# Fitting a nanobody to a Collimonas PAAR motif protein

Tyrosine rings and oily side chains lie close to lysines and a glutamate at this site, spread over strands and loops. A binder must cover the nonpolar surface without stranding the charges around it. The target is a PAAR motif-containing protein from Collimonas, possibly just one domain of it, and the binder is a nanobody.

Target sequence: MVMRNWLCEPDKPETGGYILPNPAITVTVGNNIRAALIGSKAYCEACKSIGMIAKAGSPRRMNFMGEIALDHDILLCKCPKPPRMIATSTSTHQYDDMAQGAGIAPSATAAVSTLLTSAGSASPP

Starting nanobody: QVQLVESGGGLVQVGGSLRLSCVVSGSIDDLDILGWYRQAPGKRREMVADIFFGGRTFYAGSVKGRFTISRDNAKKTSYLQMNNVKPEDTGVYYCRLATLDDYWGQGTQVTVSS

Predicted starting complex, target first:
């Protein structure tokens, strides 16, 4: 099980930049921080272009008024390799896309899952 | 068809001020980022300032504190207020509209003289 944080409007591409605010989105986390959706626009500082946030990993998503984007989803900007979106706004809103980390970079969540599996196998006697 | 038309360029003395305008015309809904770029003779085009739809701004280090970008969304217009100009500010200034596509103006010449 690999839990991925929800991507939110204050979060950024790994290449720098910003998710463009969309006041029409009413899905929030914590202190009224808007979630980002698949198809949300973001600005990439590296290539100076706007792209759309697209799924990485499994297509399975939580859907409220649109599909919630997740940590390490990609930004389809003009970069030759789409940068990853980095979720830093929430640690309490997460989703398991059921891909077990396939198609995304390893994360602290993936390391925790491995550790839990190892702890279960290697009980301290 | 989208067109960007710059105006306000010309000759300005060192330490003086100049205001550039860019009007976006045509059938376009998204004015995500309006920006100003410049190109000096023999140099590559460089970013000067960007302003996002919601008003957030970014500046090149060389112009921060001297130039101010603003926008009027109702008029589809961006403005670059150039204060305390220096000889190195001389060049052709291009307006940019960045959405999912890029659009550029034809440029307006700014010349800073002693």
């Amino acid at each position: 099980m690999v839990m991925r944080n929800w991507l939110c409007e204050p979060d950024k591409p790994e290449t720098g930049g910003y998710i463009l605010p969309n006041p029409a989105i009413t899905v929030t986390v914590g202190n009224n921080i808007r979630a980002a959706l698949i198809g949300s626009k973001a600005y990439c500082e590296a290539c100076k272009s706007i792209g759309m946030i697209a799924k990485a990993g499994s297509p399975r998503r939580m859907n409220f008024m649109g599909e919630i984007a997740l940590d390490h989803d990609i930004l389809l900007c003009k970069c030759p390799k789409p940068p990853r979106m980095i979720a830093t706004s929430t640690s309490t809103h997460q989703y398991d896309d059921m891909a077990q980390g396939a198609g995304i970079a390893p994360s602290a969540t993936a390391a925790v899952s491995t550790l839990l599996t190892s702890a279960g196998s290697a009980s301290p006697p | 068809q989208v067109q960007l038309v710059e105006s306000g360029g010309g000759l300005v003395q060192v330490g003086g001020s100049l205001r550039l305008s860019c009007v976006v015309s045509g059938s376009i809904d998204d004015l995500d980022i309006l920006g100003w770029y410049r190109q000096a003779p023999g140099k590559r085009r460089e970013m000067v300032a960007d302003i996002f739809f919601g008003g957030r701004t970014f500046y090149a280090g060389s112009v921060k504190g001297r130039f101010t970008i603003s926008r009027d969304n109702a008029k589809k217009t961006s403005y670059l207020q150039m204060n305390n100009v220096k000889p190195e500010d001389t060049g052709v200034y291009y307006c940019r509209l960045a959405t999912l596509d890029d659009y550029w103006g034809q440029g307006t010449q700014v010349t800073v003289s002693s």

All structures and binding changes here come from a computational model, not from measurement. Numbering runs sequentially along each chain rather than following an antibody scheme, and every mutation is in the binder.

## CDR1 and CDR2 contacts

Binder F58, in CDR2, rests against the target's Y18. What is the predicted binding outcome of F58K?

Result: An improvement, and F58K is carried forward. The lysine gives up the ring contact and forms a salt bridge with target E45. Pairing with that acid appears to be worth more than covering Y18 from this position.

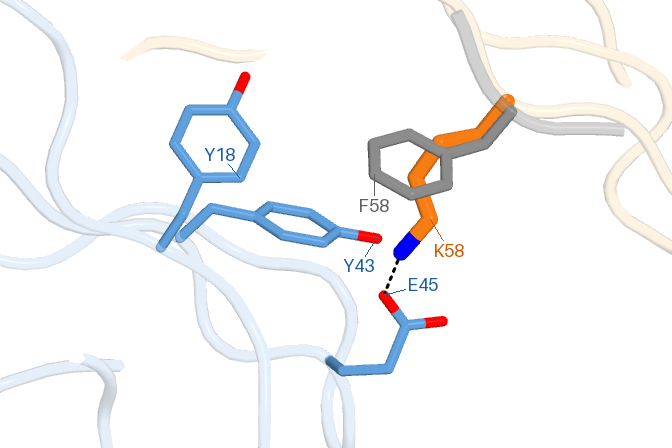
F58K near target Y18, Y43 and E45, with the old side chain gray, the new one orange and target residues blue. These views use one predicted model apiece and draw its polar contacts as dashes; the discussion ignores those that don't recur across predictions.

Binder D30, in CDR1, forms a salt bridge with target K41. What impact does D30F have on binding strength?

Result: Predicted strength decreases, so D30 stays. The phenylalanine finds no lasting contact, which suggests that a useful charge pair is lost for nothing in return.

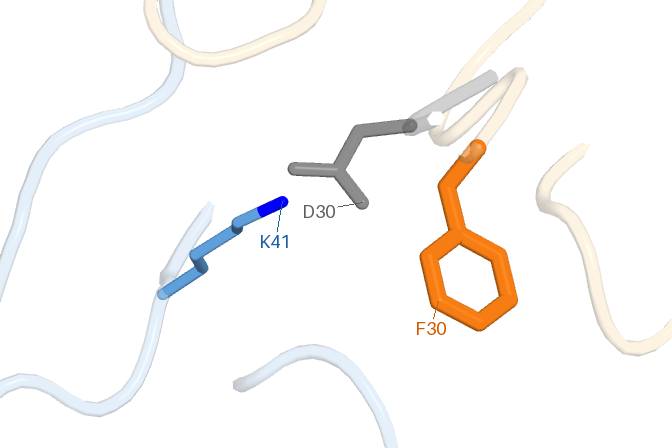
D30F beside target K41.

Binder I33, also in CDR1, lies against target Y43 and I50. What does I33L mean for target engagement?

Result: Probably stronger engagement, and L33 is kept. The leucine touches only Y43, and binder D32 also loses its contact with target I50. These contacts do not explain the gain, though leucine's different branching may suit the tyrosine ring.

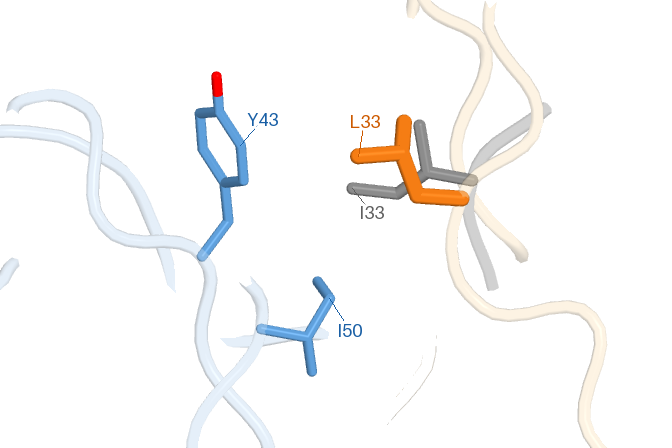
I33L with target Y43 and I50.

## CDR2 and the target's tyrosines

Binder D50, in CDR2, only grazes target Y43. Is the D50V variant predicted to bind more strongly?

Result: No, it appears to bind far more weakly and is discarded. The model cannot place it on the target with confidence. So faint a contact does not account for this, but the aspartate may help to shape the binder's own surface.

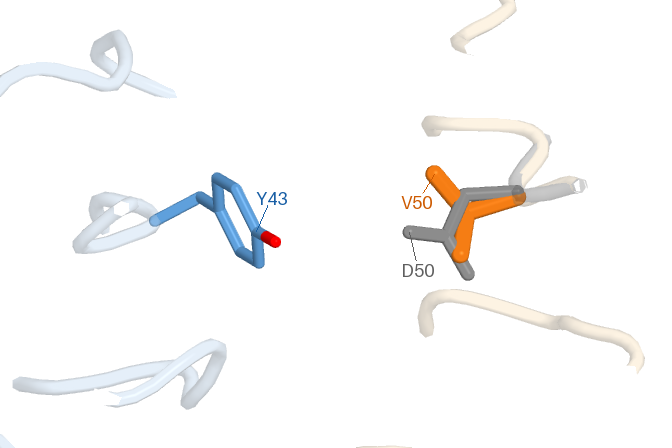
D50V laid onto the earlier design's pose, near target Y43.

Leucine offers a longer nonpolar side chain at the same position by target Y43. How does D50L stack up against the best design so far?

Result: Far behind in predicted binding, again without a reliable pose, so D50 remains. Two aliphatic side chains with different shapes fare alike, hinting that polarity matters here.

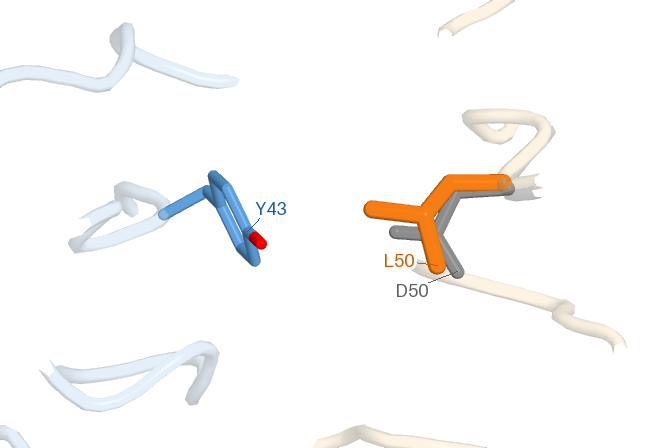
D50L superimposed on the earlier design's pose, with target Y43.

Binder R56, in CDR2, leans on target Y18. Would R56S disrupt binding?

Result: Yes, predicted binding is severely disrupted, and R56 is retained. The serine hardly reaches Y18, the binder shifts, and binder L100 loses contact with target I50. Arginine's long chain and flat, charged tip suit an aromatic ring and may help to position the whole nanobody.

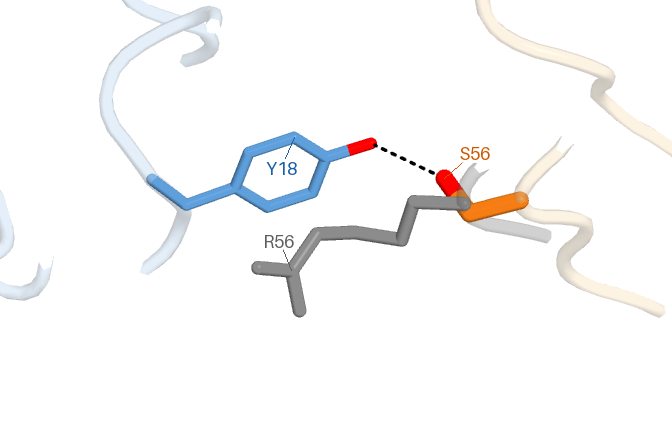
R56S next to target Y18.

## CDR3 and its neighbouring loops

Binder F52, in CDR2, contacts target Y18 and Y43. In CDR3, L100 covers target K41, I50, G51 and M52, while D102 pairs with target K78. What is the binding outcome of F52L/L100M/D102G?

Result: A large predicted reduction, with no trustworthy pose, and none of the three is kept. An aromatic ring, a branched side chain and a charge disappear together, so no single mutation can be blamed.

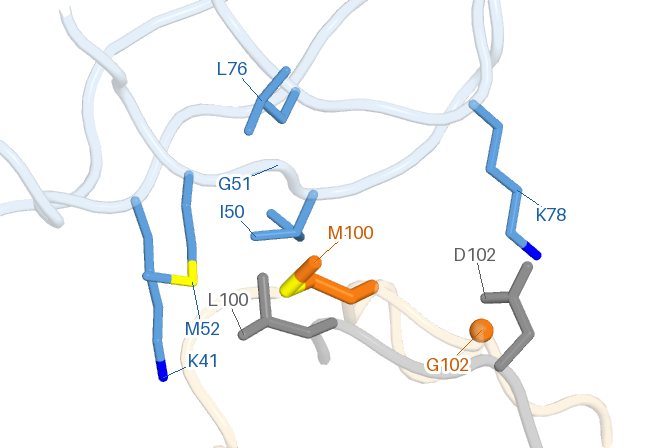
L100M and D102G with target K41, I50, G51, M52, L76 and K78.

Binder D29 in CDR1, and F53 and G54 in CDR2, make no persistent contact with the target. How does D29S/F53Y/G54V affect binding strength?

Result: Predicted strength increases, and all three mutations are carried forward. V54 settles against target P21 and binder D32 regains target I50, while S29 and Y53 still have no steady partner. Valine against a proline ring is a plausible nonpolar gain, but this variant cannot separate the three contributions.

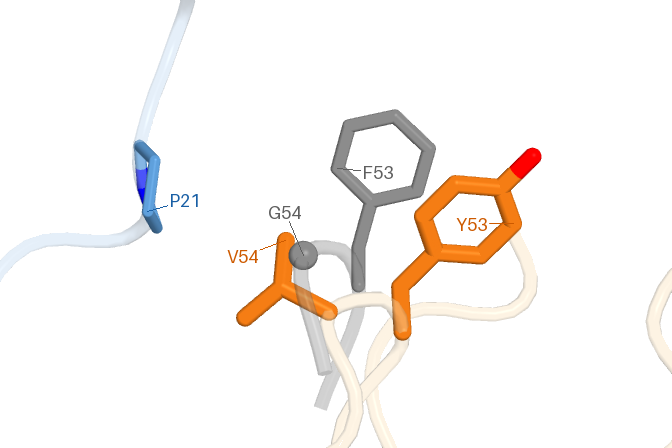
G54V and F53Y near target P21.

Binder R96, in CDR3, donates a hydrogen bond to the backbone of target K48. What is the consequence of R96L for engagement?

Result: Probably much weaker engagement, so R96 stays. No convincing complex emerges. Leucine's side chain cannot donate a hydrogen bond, so a likely anchor to the target's strand is gone.

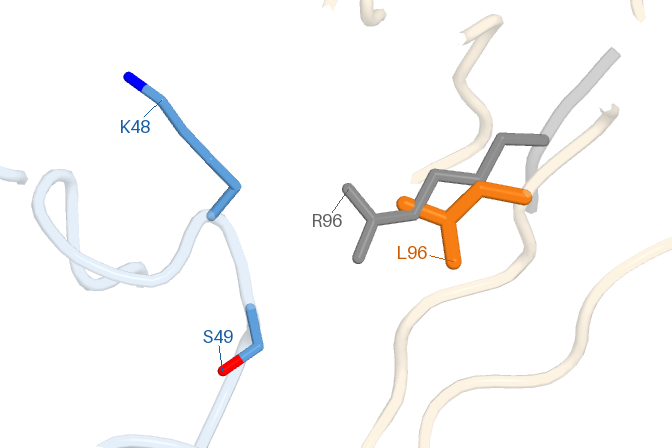
R96L beside target K48 and S49.

Binder T99, in CDR3, just brushes target K41 and I50. Is T99Y predicted to bind more strongly?

Result: No, it appears far weaker and is dropped. Its placement on the target is uncertain. The large ring may crowd the interface or alter the loop, although the original light contacts cannot tell us which.

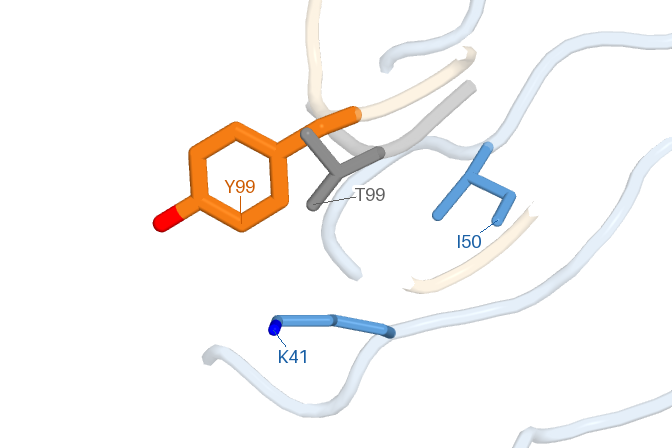
T99Y with target K41 and I50.

Next door, binder L100 sits on the patch formed by target K41, I50, G51 and M52. How does L100Y compare with the best design so far?

Result: Behind it in predicted binding, so L100 is retained. The tyrosine still meets K41, G51 and M52 but loses I50. A branched aliphatic side chain seems to fit this patch better than a flat ring with a polar tip.

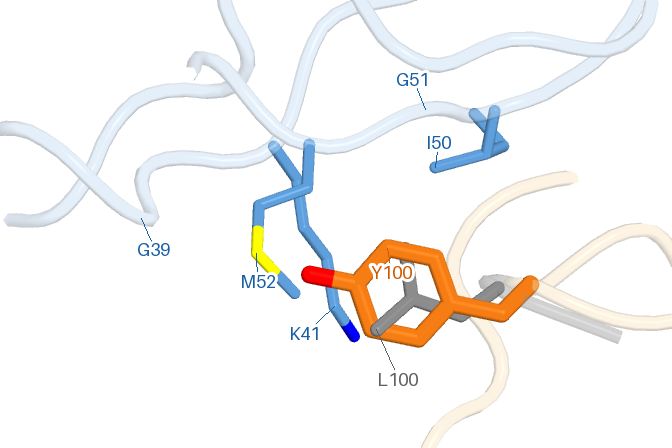
L100Y among target G39, K41, I50, G51 and M52.

## Charged and aromatic positions across the interface

Back in CDR2, binder D50 is in marginal contact with target Y43. Would D50Y disrupt binding?

Result: Yes, predicted binding weakens, though less severely than with valine or leucine, and D50 stays. The tyrosine does lie against Y43, and its ring or hydroxyl may offer partial compensation. All three replacements remove the carboxylate, which seems to matter more than added contact.

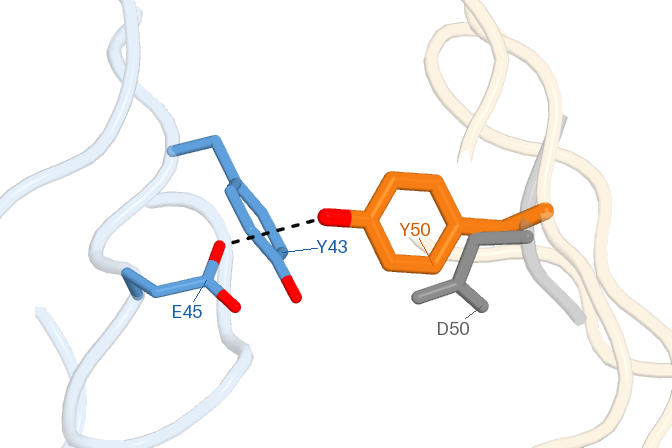
D50Y near target Y43 and E45.

Binder D102 holds the CDR3 salt bridge to target K78. What binding outcome is expected from D102N?

Result: A predicted reduction, so the aspartate is kept. Asparagine makes only glancing contact with K78. Because it is nearly the same size but neutral, the comparison points to the negative charge as the useful feature.

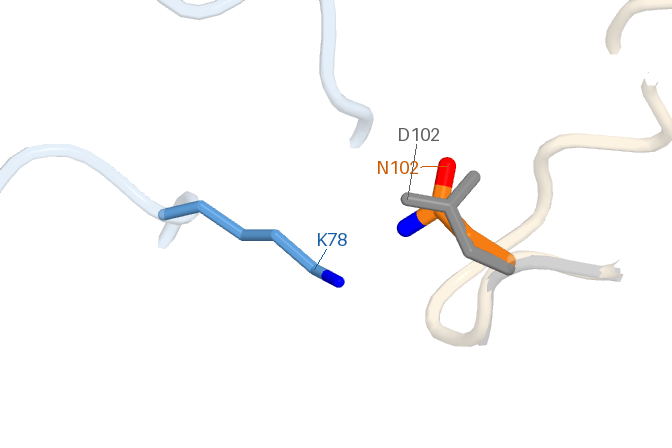
D102N beside target K78.

Binder F52 touches target Y18 and Y43, R56 touches Y18, and R96 bonds to the target's K48 backbone. What impact does F52L/R56I/R96N have on binding strength?

Result: Predicted strength decreases sharply, and the variant, which has no dependable pose, is set aside. Losing either arginine alone is already costly, so this outcome says little about leucine at position 52.

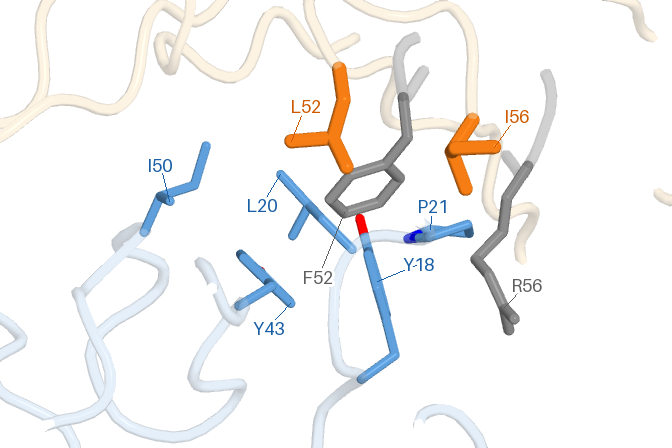
F52L and R56I with target Y18, L20, P21, Y43 and I50.

Serine is a small polar alternative to binder R96, the residue that bonds to the target's K48 backbone. What follows for engagement from R96S?

Result: Probably far weaker engagement, and R96 remains. The model again settles on no clear arrangement. Serine can donate a hydrogen bond but is presumably too short to make this one, so polarity alone seems insufficient.

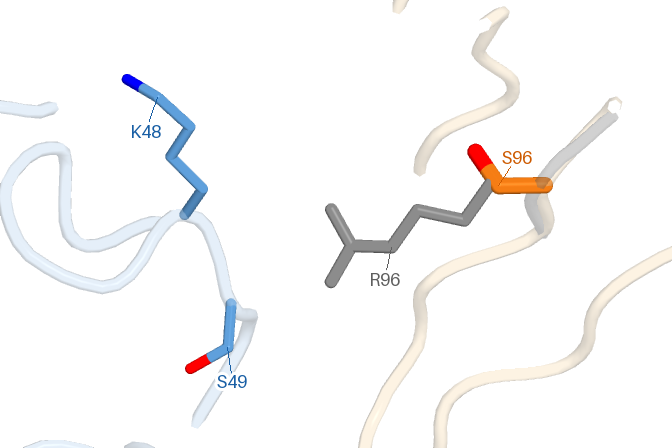
R96S laid onto the earlier design's pose, near target K48 and S49.

Aspartate would reverse the charge of binder R56, which lies along target Y18. Is R56D predicted to bind more strongly?

Result: No, it appears to bind more weakly and is not adopted. D56 has no sustained contact with the target. Both aspartate and serine lack arginine's reach and positive charge, though the contacts do not explain why aspartate costs less.

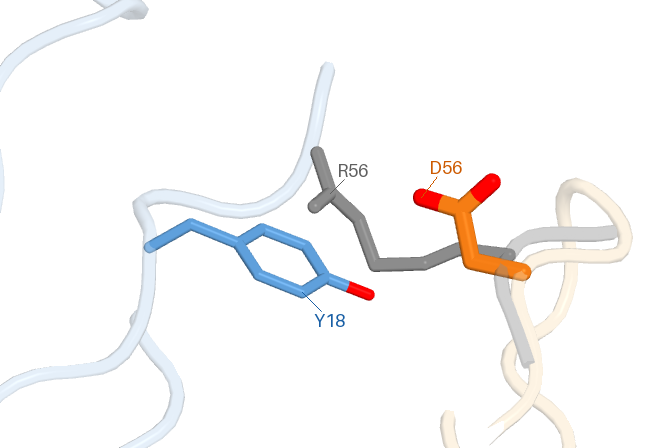
R56D next to target Y18.

Binder F52 bridges the rings of target Y18 and Y43. How does F52Y, which adds only a hydroxyl, stack up against the best design so far?

Result: Far behind in predicted binding, so F52 stays. Binder Y52 keeps its contact with Y18 but loses Y43, and binder R56 comes away from Y18. The hydroxyl may be hard to accommodate, displacing the ring and disturbing its neighbour.

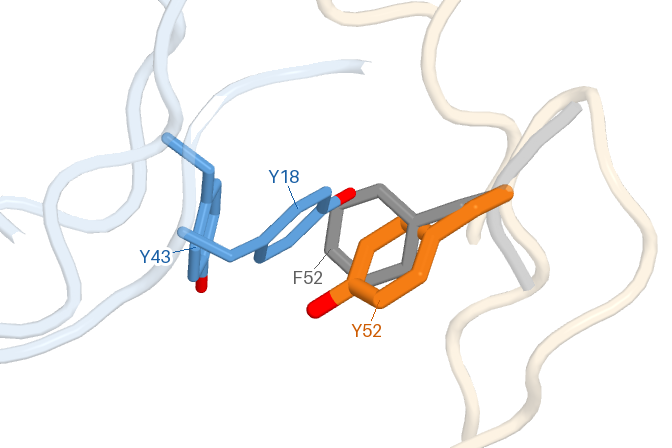
F52Y with target Y18 and Y43.

Binder D30 and D102 pair with target K41 and K78 respectively, and F52 contacts target Y18 and Y43. Would D30R/F52W/D102Q disrupt binding?

Result: Yes, predicted binding suffers greatly, and all three mutations are rejected. W52 still reaches both tyrosines, but R30 merely skims target L20 and P21, and Q102 has no stable partner. The lost salt bridges are a plausible cause, given the single mutations at those positions, while tryptophan's own effect is unresolved.

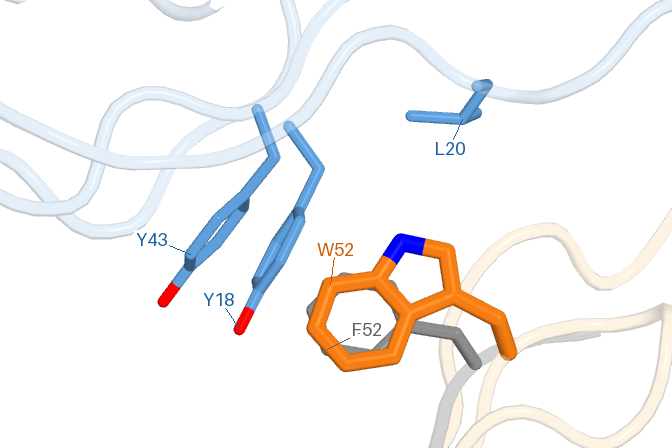
F52W among target Y18, L20 and Y43.

Valine would put a compact nonpolar group in place of binder R96 and its hydrogen bond to the target's K48 backbone. What is the binding outcome of R96V?

Result: A large predicted reduction, with no credible pose, and R96 is retained. Leucine, serine and valine all fare badly here, consistent with a need for arginine's combination of length, charge and hydrogen bonding.

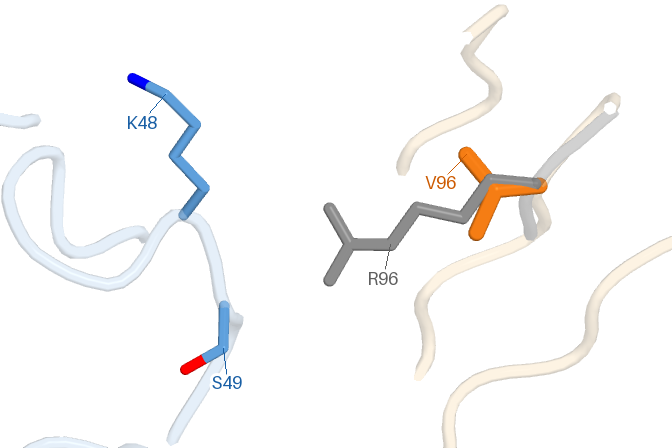
R96V superimposed on the earlier design's pose, with target K48 and S49.

## What this target asks of a binder

The best design overall carries D29S/I33L/F53Y/G54V/F58K. Its predicted binding is far better than that of the starting nanobody, and its modelled interface is moderately confident.

Final nanobody: QVQLVESGGGLVQVGGSLRLSCVVSGSISDLDLLGWYRQAPGKRREMVADIFYVGRTKYAGSVKGRFTISRDNAKKTSYLQMNNVKPEDTGVYYCRLATLDDYWGQGTQVTVSS

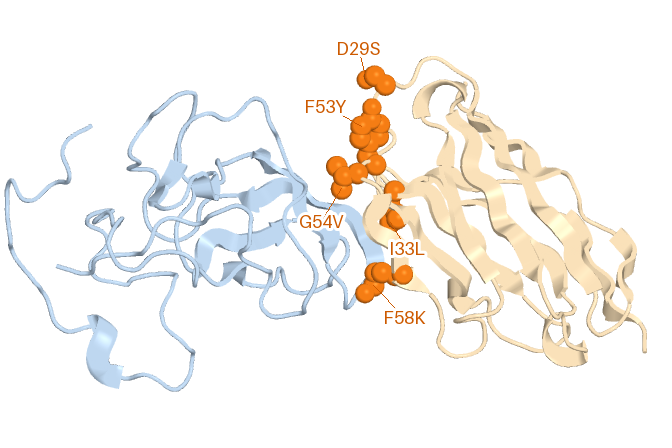
The whole final complex, with the target pale blue, the binder pale orange and side chains that differ from the start as orange spheres.

The predictions favor complementary charges around the site: binder D30 and D32 facing target K41, binder D102 facing target K78, and binder K58 facing target E45. D32, which also lies against target L20 and I50, is never mutated, so its importance is inferred from contacts alone. Arginine is preferred at binder position 96, reaching the target's K48 backbone, and at position 56, against target Y18.

For the nonpolar surface, the predictions favor closely fitted side chains. Binder F52 spans target Y18 and Y43, L33 meets Y43, and L100 covers target K41, I50, G51 and M52. Binder V54 adds contact with target P21, though it is assessed only together with S29 and Y53.

They disfavor removing the acids at binder positions 30 and 102, shortening either arginine, and putting tyrosine at 52, 99 or 100. They also favor leaving binder D50 and T99 in place, since a residue that hardly meets the target can still be costly to replace with something larger or oilier.